The surface this nanobody covers is a helical patch of tryptophan, leucine and methionine, edged with charged residues and flanked by lysine-rich loops. It belongs to an HTH merR-type domain-containing protein from Candidatus Woesebacteria.

The target sequence: MADEAKKKKVRLDDLPDLLTVREVAEILRVSPLTIKRWGKRGKLPAIRINSRGDRRYKKEAVLWLLGMQEKSE

The starting nanobody: QVQLQESGGGLVQPGGSLTLSCAASGYTSNTIYIGWFRQAPGKENEGVAAIFSSSGSITYADSVKGRFTISRDNAKDTVYLRMNSLKPEDTAIYYCASLTKDSLGYILTSYWGQGTQVTVSS

The two are predicted to dock like this:
């Protein structure tokens, strides 16, 4: 089997402290719509960075939510 | 290999206080955070508080801000959760948990303690 593990992946340490919706979607494996819905509920607060309403998310908040998702039952 | 063991749970009256401890071993530069989660009967798992290893930053759930304090004693590899002004809604099993990455930074693994019961009852 060809080793696809050598394809480029974004290492966690290479990500900035503030993430775009797309970056969050890749980490959490959920749709951008779900991420925006979580922002409205306060589960993953969004930071608006300009008059266009572009959203950013704190990497640490995303990682904390990811750890919660990984608890299996 | 991260190993986590909680202690300090118990029965307490509303308005009371408890301090939970988490003895942790196997920390590496790959540890992202260590913190506390809780699960009440019939409810989803909820993050309570966390300390991020590289930044030292601390995050709290909105429901516990101002009442709970997370801290770390680096000399003892122990993380504490001091809980004040406890309410019946805080009743849950509290888990110490850690998120780690593999050496390449691609695979994330969480480690969980066995949990400690906190009951707040009038």

All structures and outcomes here come from computer prediction, with nothing measured in a lab. Numbering runs sequentially along each chain, without an antibody scheme.

At the start, the binder's Y33, F37, A50 and T59 surround the target's W64. CDR2 meets the target's E60, while CDR3 reaches from its K9 and R11 across to L63 and L66. Each mutant is built on the best design so far, the incumbent, and compared with it.

## Histidines in CDR2

Is F52->H + S55->H + T59->L + S110->N predicted to give the target a stronger partner? No, a far weaker one.

In the incumbent, F52 rests against the target's E60, S55 hydrogen-bonds to it, and T59 lies on W64. S110 only grazes the target's G67, E70 and K71. The mutant has no reliable placement, so no single edit can be blamed.

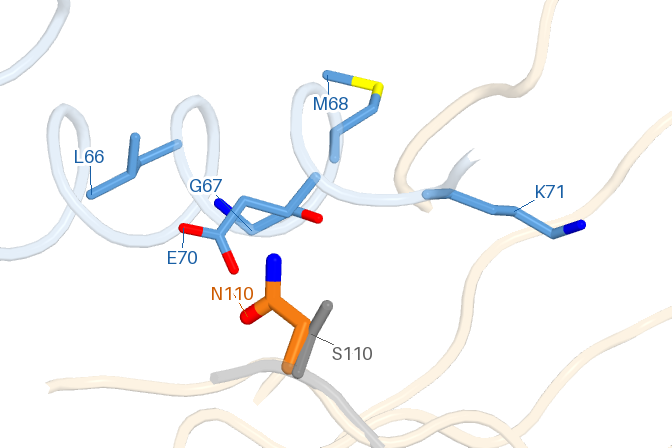
S110->N overlaid on the earlier pose near the target's G67, E70 and K71, with the old side chain gray, the new one orange and target residues blue. Only one of the repeated predictions is pictured each time, with dashes for its possible hydrogen bonds; the text follows the consensus of the predictions, so the two can differ.

## A methyl at 57

Does S57->T help or hurt predicted binding? Neither.

Serine and threonine both offer a hydroxyl, and both hydrogen-bond to the target's E60. The added methyl seems to make little difference, and S57 stays.

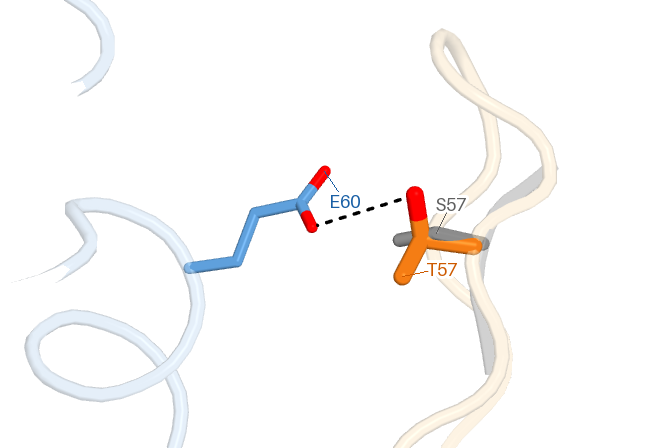
S57->T beside the target's E60.

## Across the CDRs

What is the expected affinity change for Y33->W + F52->P + K101->Y + G105->D? A large decrease.

The edits replace the rings lying on the target's W64 and E60, the lysine paired with its D13, and a glycine brushing R11 and L12. No convincing pose emerges to show which change matters.

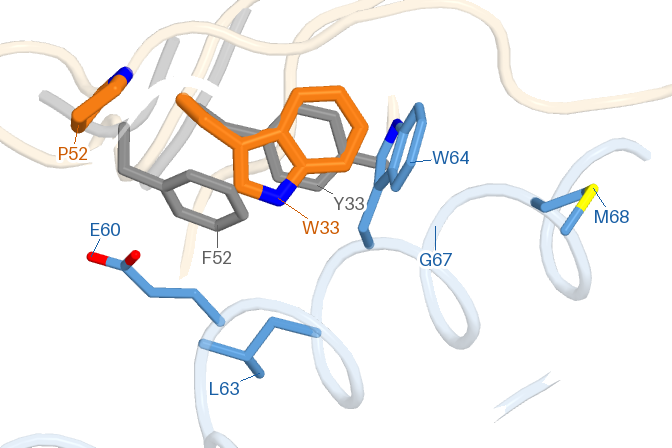
Y33->W + F52->P overlaid on the earlier pose, near the target's E60, L63 and W64.

## The hydroxyl at 106

Does Y106->F outperform the incumbent in predicted binding? No, they perform alike.

The CDR3 tyrosine lies against the target's K9 and R11, while phenylalanine keeps only R11. The hydroxyl appears dispensable, but removing it gains nothing, so Y106 stays.

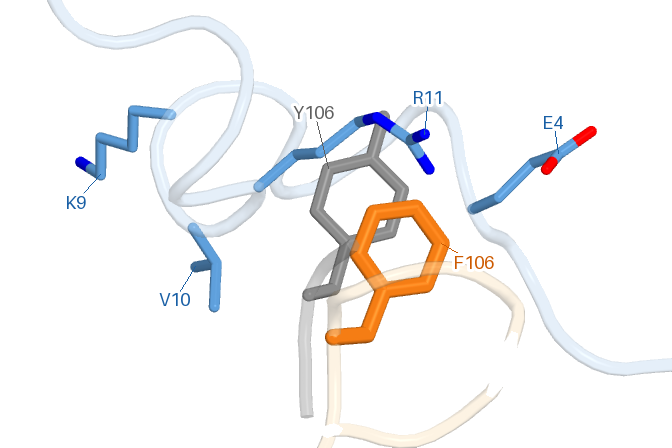
Y106->F beside the target's K9, V10 and R11.

## Aspartates in CDR3

Should the target find a stronger partner in F52->N + S55->K + L104->D + Y106->D? No, a much weaker one is predicted.

Lysine near the target's E60 and acids near its K9 and R11 sound complementary. But they cost the S55 hydroxyl and the Y106 ring, and the F52 ring goes too. The complex is too uncertain to tell whether L104's backbone bond to R11 survives.

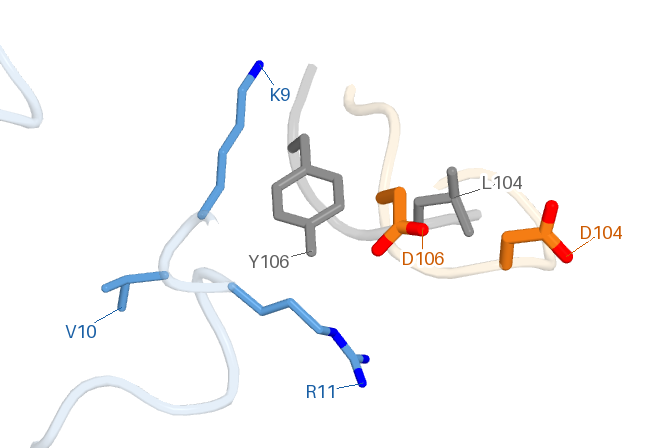
Y106->D + L104->D overlaid on the earlier pose, near the target's K9, V10 and R11.

## Rings at 55 and 99

In the model, does F52->I + S55->Y + L99->F + S110->N help or hurt? It hurts badly.

F52 and S55 normally meet the target's E60, L99 sits against L63, and S110 is peripheral. Larger side chains at 55 and 99 might crowd the helix, but without a dependable pose that is a guess.

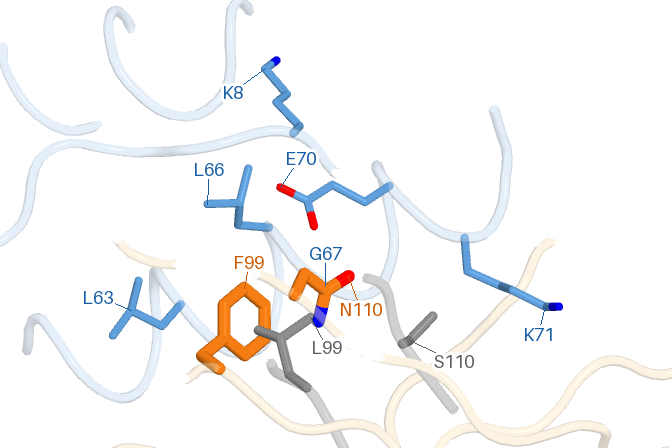
L99->F + S110->N near the target's L63, L66, G67 and K71.

## Rearranging charges

How is affinity expected to change with F52->N + S57->K + K101->Y + Y106->E? It falls.

The edits replace side chains that meet the target's E60, pair with D13, and lie on K9 and R11. The mutant cannot be placed confidently, so there is no evidence of new salt bridges. The starting design remains the incumbent.

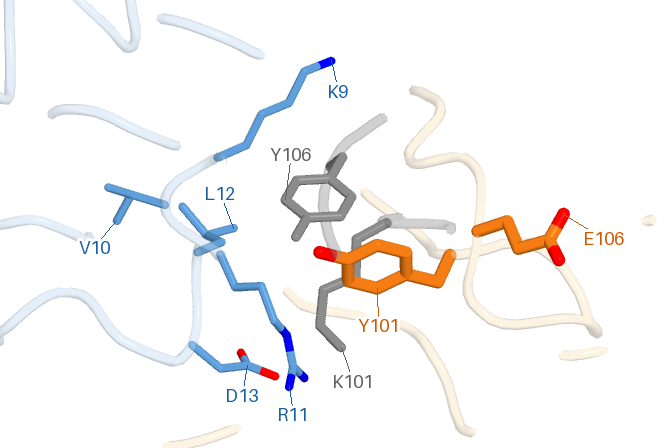
Y106->E + K101->Y overlaid on the earlier pose, near the target's K9, R11 and D13.

## An acid at 54

Is S54->D predicted to outperform the incumbent? No, the two are about level.

This CDR2 serine has no lasting target contact. Aspartate brings a negative charge near the target's acidic D13, while the binder's Y106 picks up V10. Neither seems to count for much, and S54 stays.

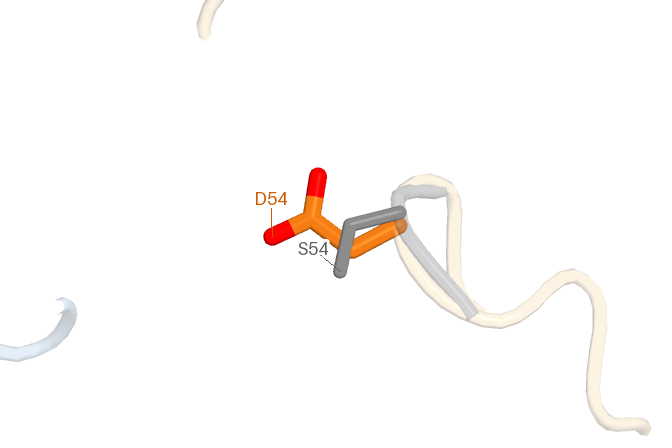
S54->D, with no target residue close enough to draw.

## Leucine at 100

Does T100->L make a stronger partner for the target? Yes, a stronger one is predicted.

Neither residue makes steady contact, so the effect is probably indirect, through the shape of CDR3. The binder's I107 gains a backbone hydrogen bond with the target's V10 and nestles against L12 and L66. That apparently outweighs losing K101's salt bridge to D13 and L108's contact with L66. This mutant becomes the incumbent.

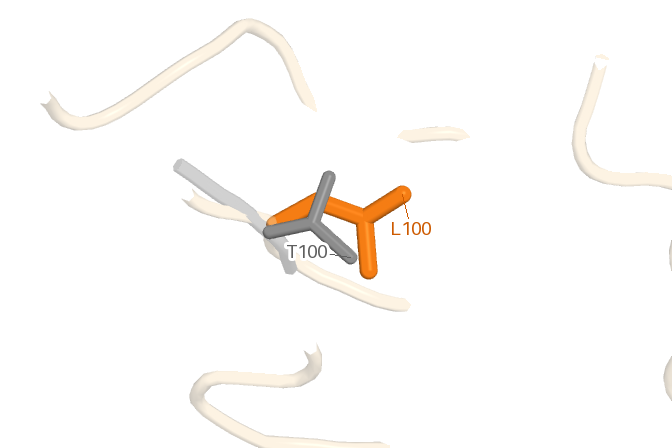
T100->L, with no target residue close enough to draw.

## Glutamine at 105

Is G105->Q expected to help or hurt binding? It hurts, by a lot.

In the incumbent, G105 forms a backbone hydrogen bond with the target's L12. Glutamine merely grazes K9, and the pose shifts. The binder's L104 and I107 lose their backbone bonds to R11 and V10, although Y106 now bonds to V10 and K101 regains D13. Glycine's small size and flexibility probably let the loop fit closely.

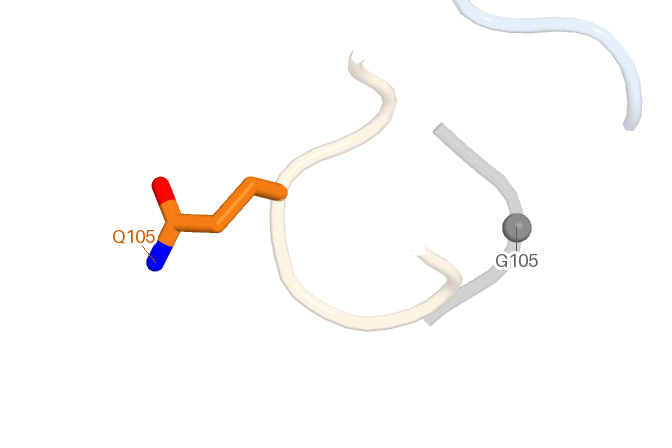
G105->Q with the old binder overlaid on the new pose, and no target residue close enough to draw.

## Larger rings

What should happen to affinity with S55->H + T59->W + G105->H + S110->Y? A decrease is predicted.

The binder moves. W59 still meets the target's W64, and Y110 trades serine's backbone partners, G67 and E70, for K8 and L63 while touching V10 and L66. But H55 loses E60, H105 loses L12, and the framework's F37 leaves W64. The new contacts apparently fail to compensate.

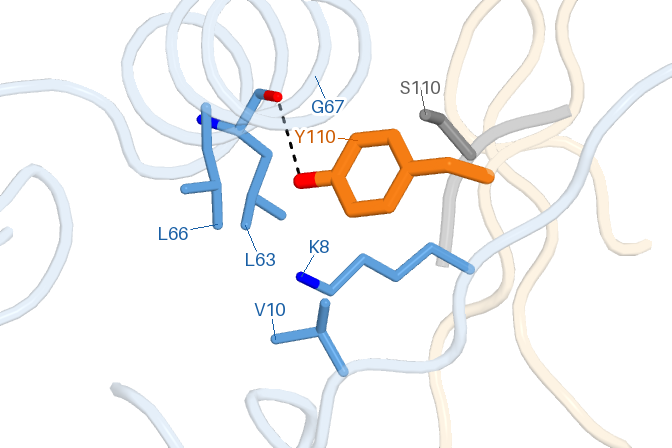
S110->Y with the old binder overlaid on the new pose, near the target's K8, V10, L63 and L66.

## Glutamate at 105

Does G105->E beat the incumbent at predicted binding? No, it falls far short.

Glycine's backbone bond to the target's L12 gives way to an unresolved pose. Repulsion from the target's D13 could contribute, but neutral glutamine also fared badly, which points to the loss of glycine itself.

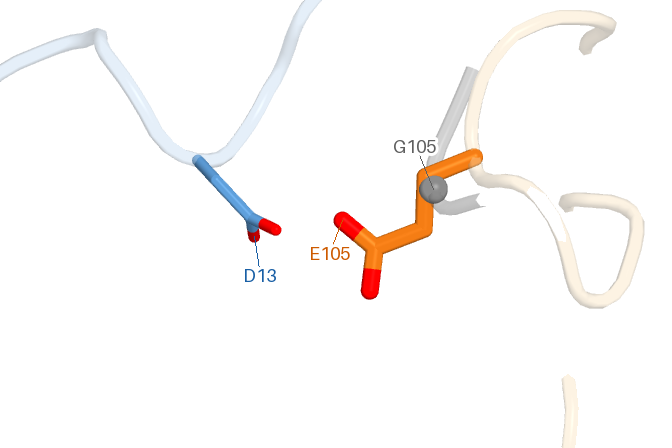
G105->E near the target's D13.

## Proline at 109

Is T109->P expected to give the target a stronger partner? Yes, it is.

Threonine only skims the target's E70, whereas proline settles against K71 and S72. Its ring may also stiffen CDR3 in a suitable shape. P109 joins L100 in the incumbent.

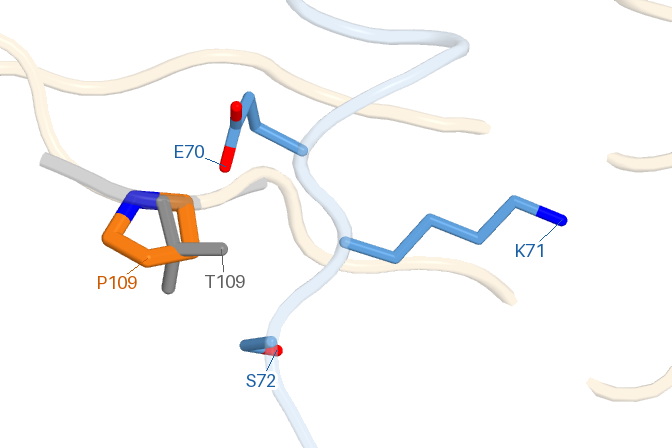
T109->P beside the target's E70, K71 and S72.

## Around the tryptophan and the tail

Does Y33->F + T59->R + K101->S + Y111->D help or hurt the predicted interaction? It helps.

F33 gives up tyrosine's hydrogen bond to the target's W64 backbone but keeps the packing and adds G67, which L99 now touches too. R59 extends threonine's W64 contact to E60 and A61, despite the target's positive K58 nearby. S101 drops a faint contact with L12, and D111 turns a glancing touch on S72 into a hydrogen bond. The edits share the credit and are all carried forward.

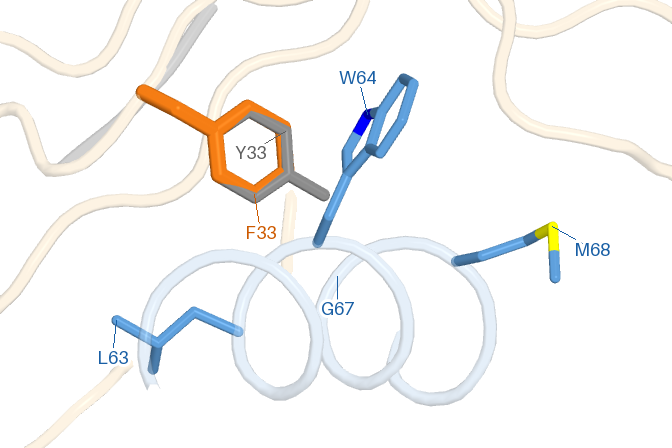
Y33->F beside the target's L63, W64, G67 and M68.

## A ring at 107

What affinity change is expected from I107->F? A steep drop.

Isoleucine fits among the target's V10, L12 and L66, with its backbone bonded to V10. Phenylalanine reaches L63 but loses V10 altogether, and the binder's P109 and D111 lose S72. The ring is probably too bulky to keep CDR3 seated, so I107 stays.

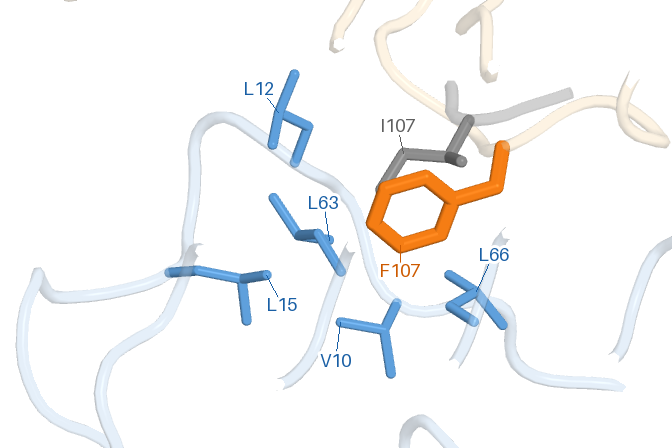
I107->F among the target's V10, L12, L63 and L66.

## A hydroxyl at 52

Does F52->Y outperform the incumbent in the model? No, it underperforms.

Phenylalanine rests on the target's E60 and W64. Tyrosine adds a hydrogen bond to the E60 backbone but leaves W64. The binder's F33 and L99 also lose G67, and R59 loses E60. The new bond seems to cost more in packing than it returns.

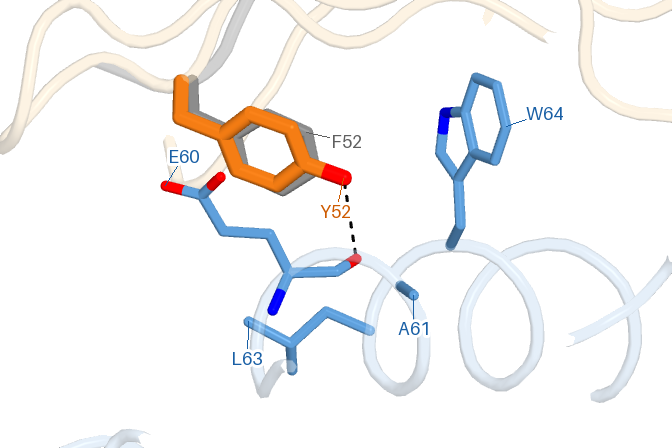
F52->Y beside the target's E60, A61 and W64.

## What the target wants

The best design carries Y33->F + T59->R + T100->L + K101->S + T109->P + Y111->D and is predicted to bind far better than the start.

Its sequence: QVQLQESGGGLVQPGGSLTLSCAASGYTSNTIFIGWFRQAPGKENEGVAAIFSSSGSIRYADSVKGRFTISRDNAKDTVYLRMNSLKPEDTAIYYCASLLSDSLGYILPSDWGQGTQVTVSS

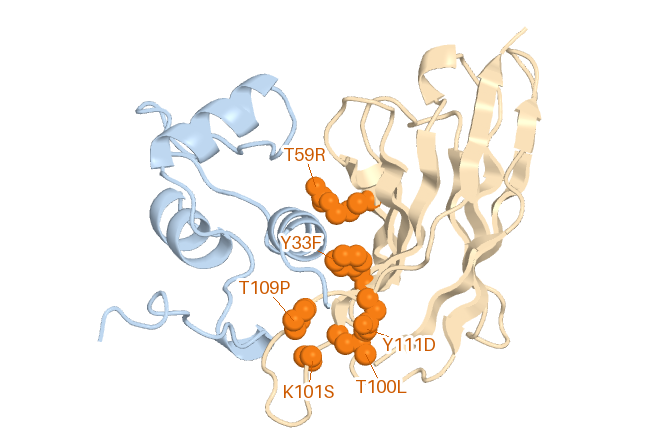
The final complex, with the target pale blue, the binder pale orange and side chains that differ from the start as orange spheres.

The predictions favor close packing around the target's W64, here from the binder's F33, F37, A50, F52 and R59. At 52, phenylalanine beats tyrosine. The target's E60 is served by small hydroxyl side chains at 55 and 57, with threonine tolerated at 57.

In CDR3, they favor a backbone that pairs with the target's V10 and L12, using glycine at 105 and isoleucine at 107, with leucine at 100 probably shaping the loop. Either tyrosine or phenylalanine serves at 106. The binder's P109, S110 and D111 hold the target's tail, while the salt bridge to D13 appears expendable.

The changes to avoid are a side chain at 105, a ring at 107 and a hydroxyl at 52. Swapping several contact residues at once is also risky, even when the new charges look complementary.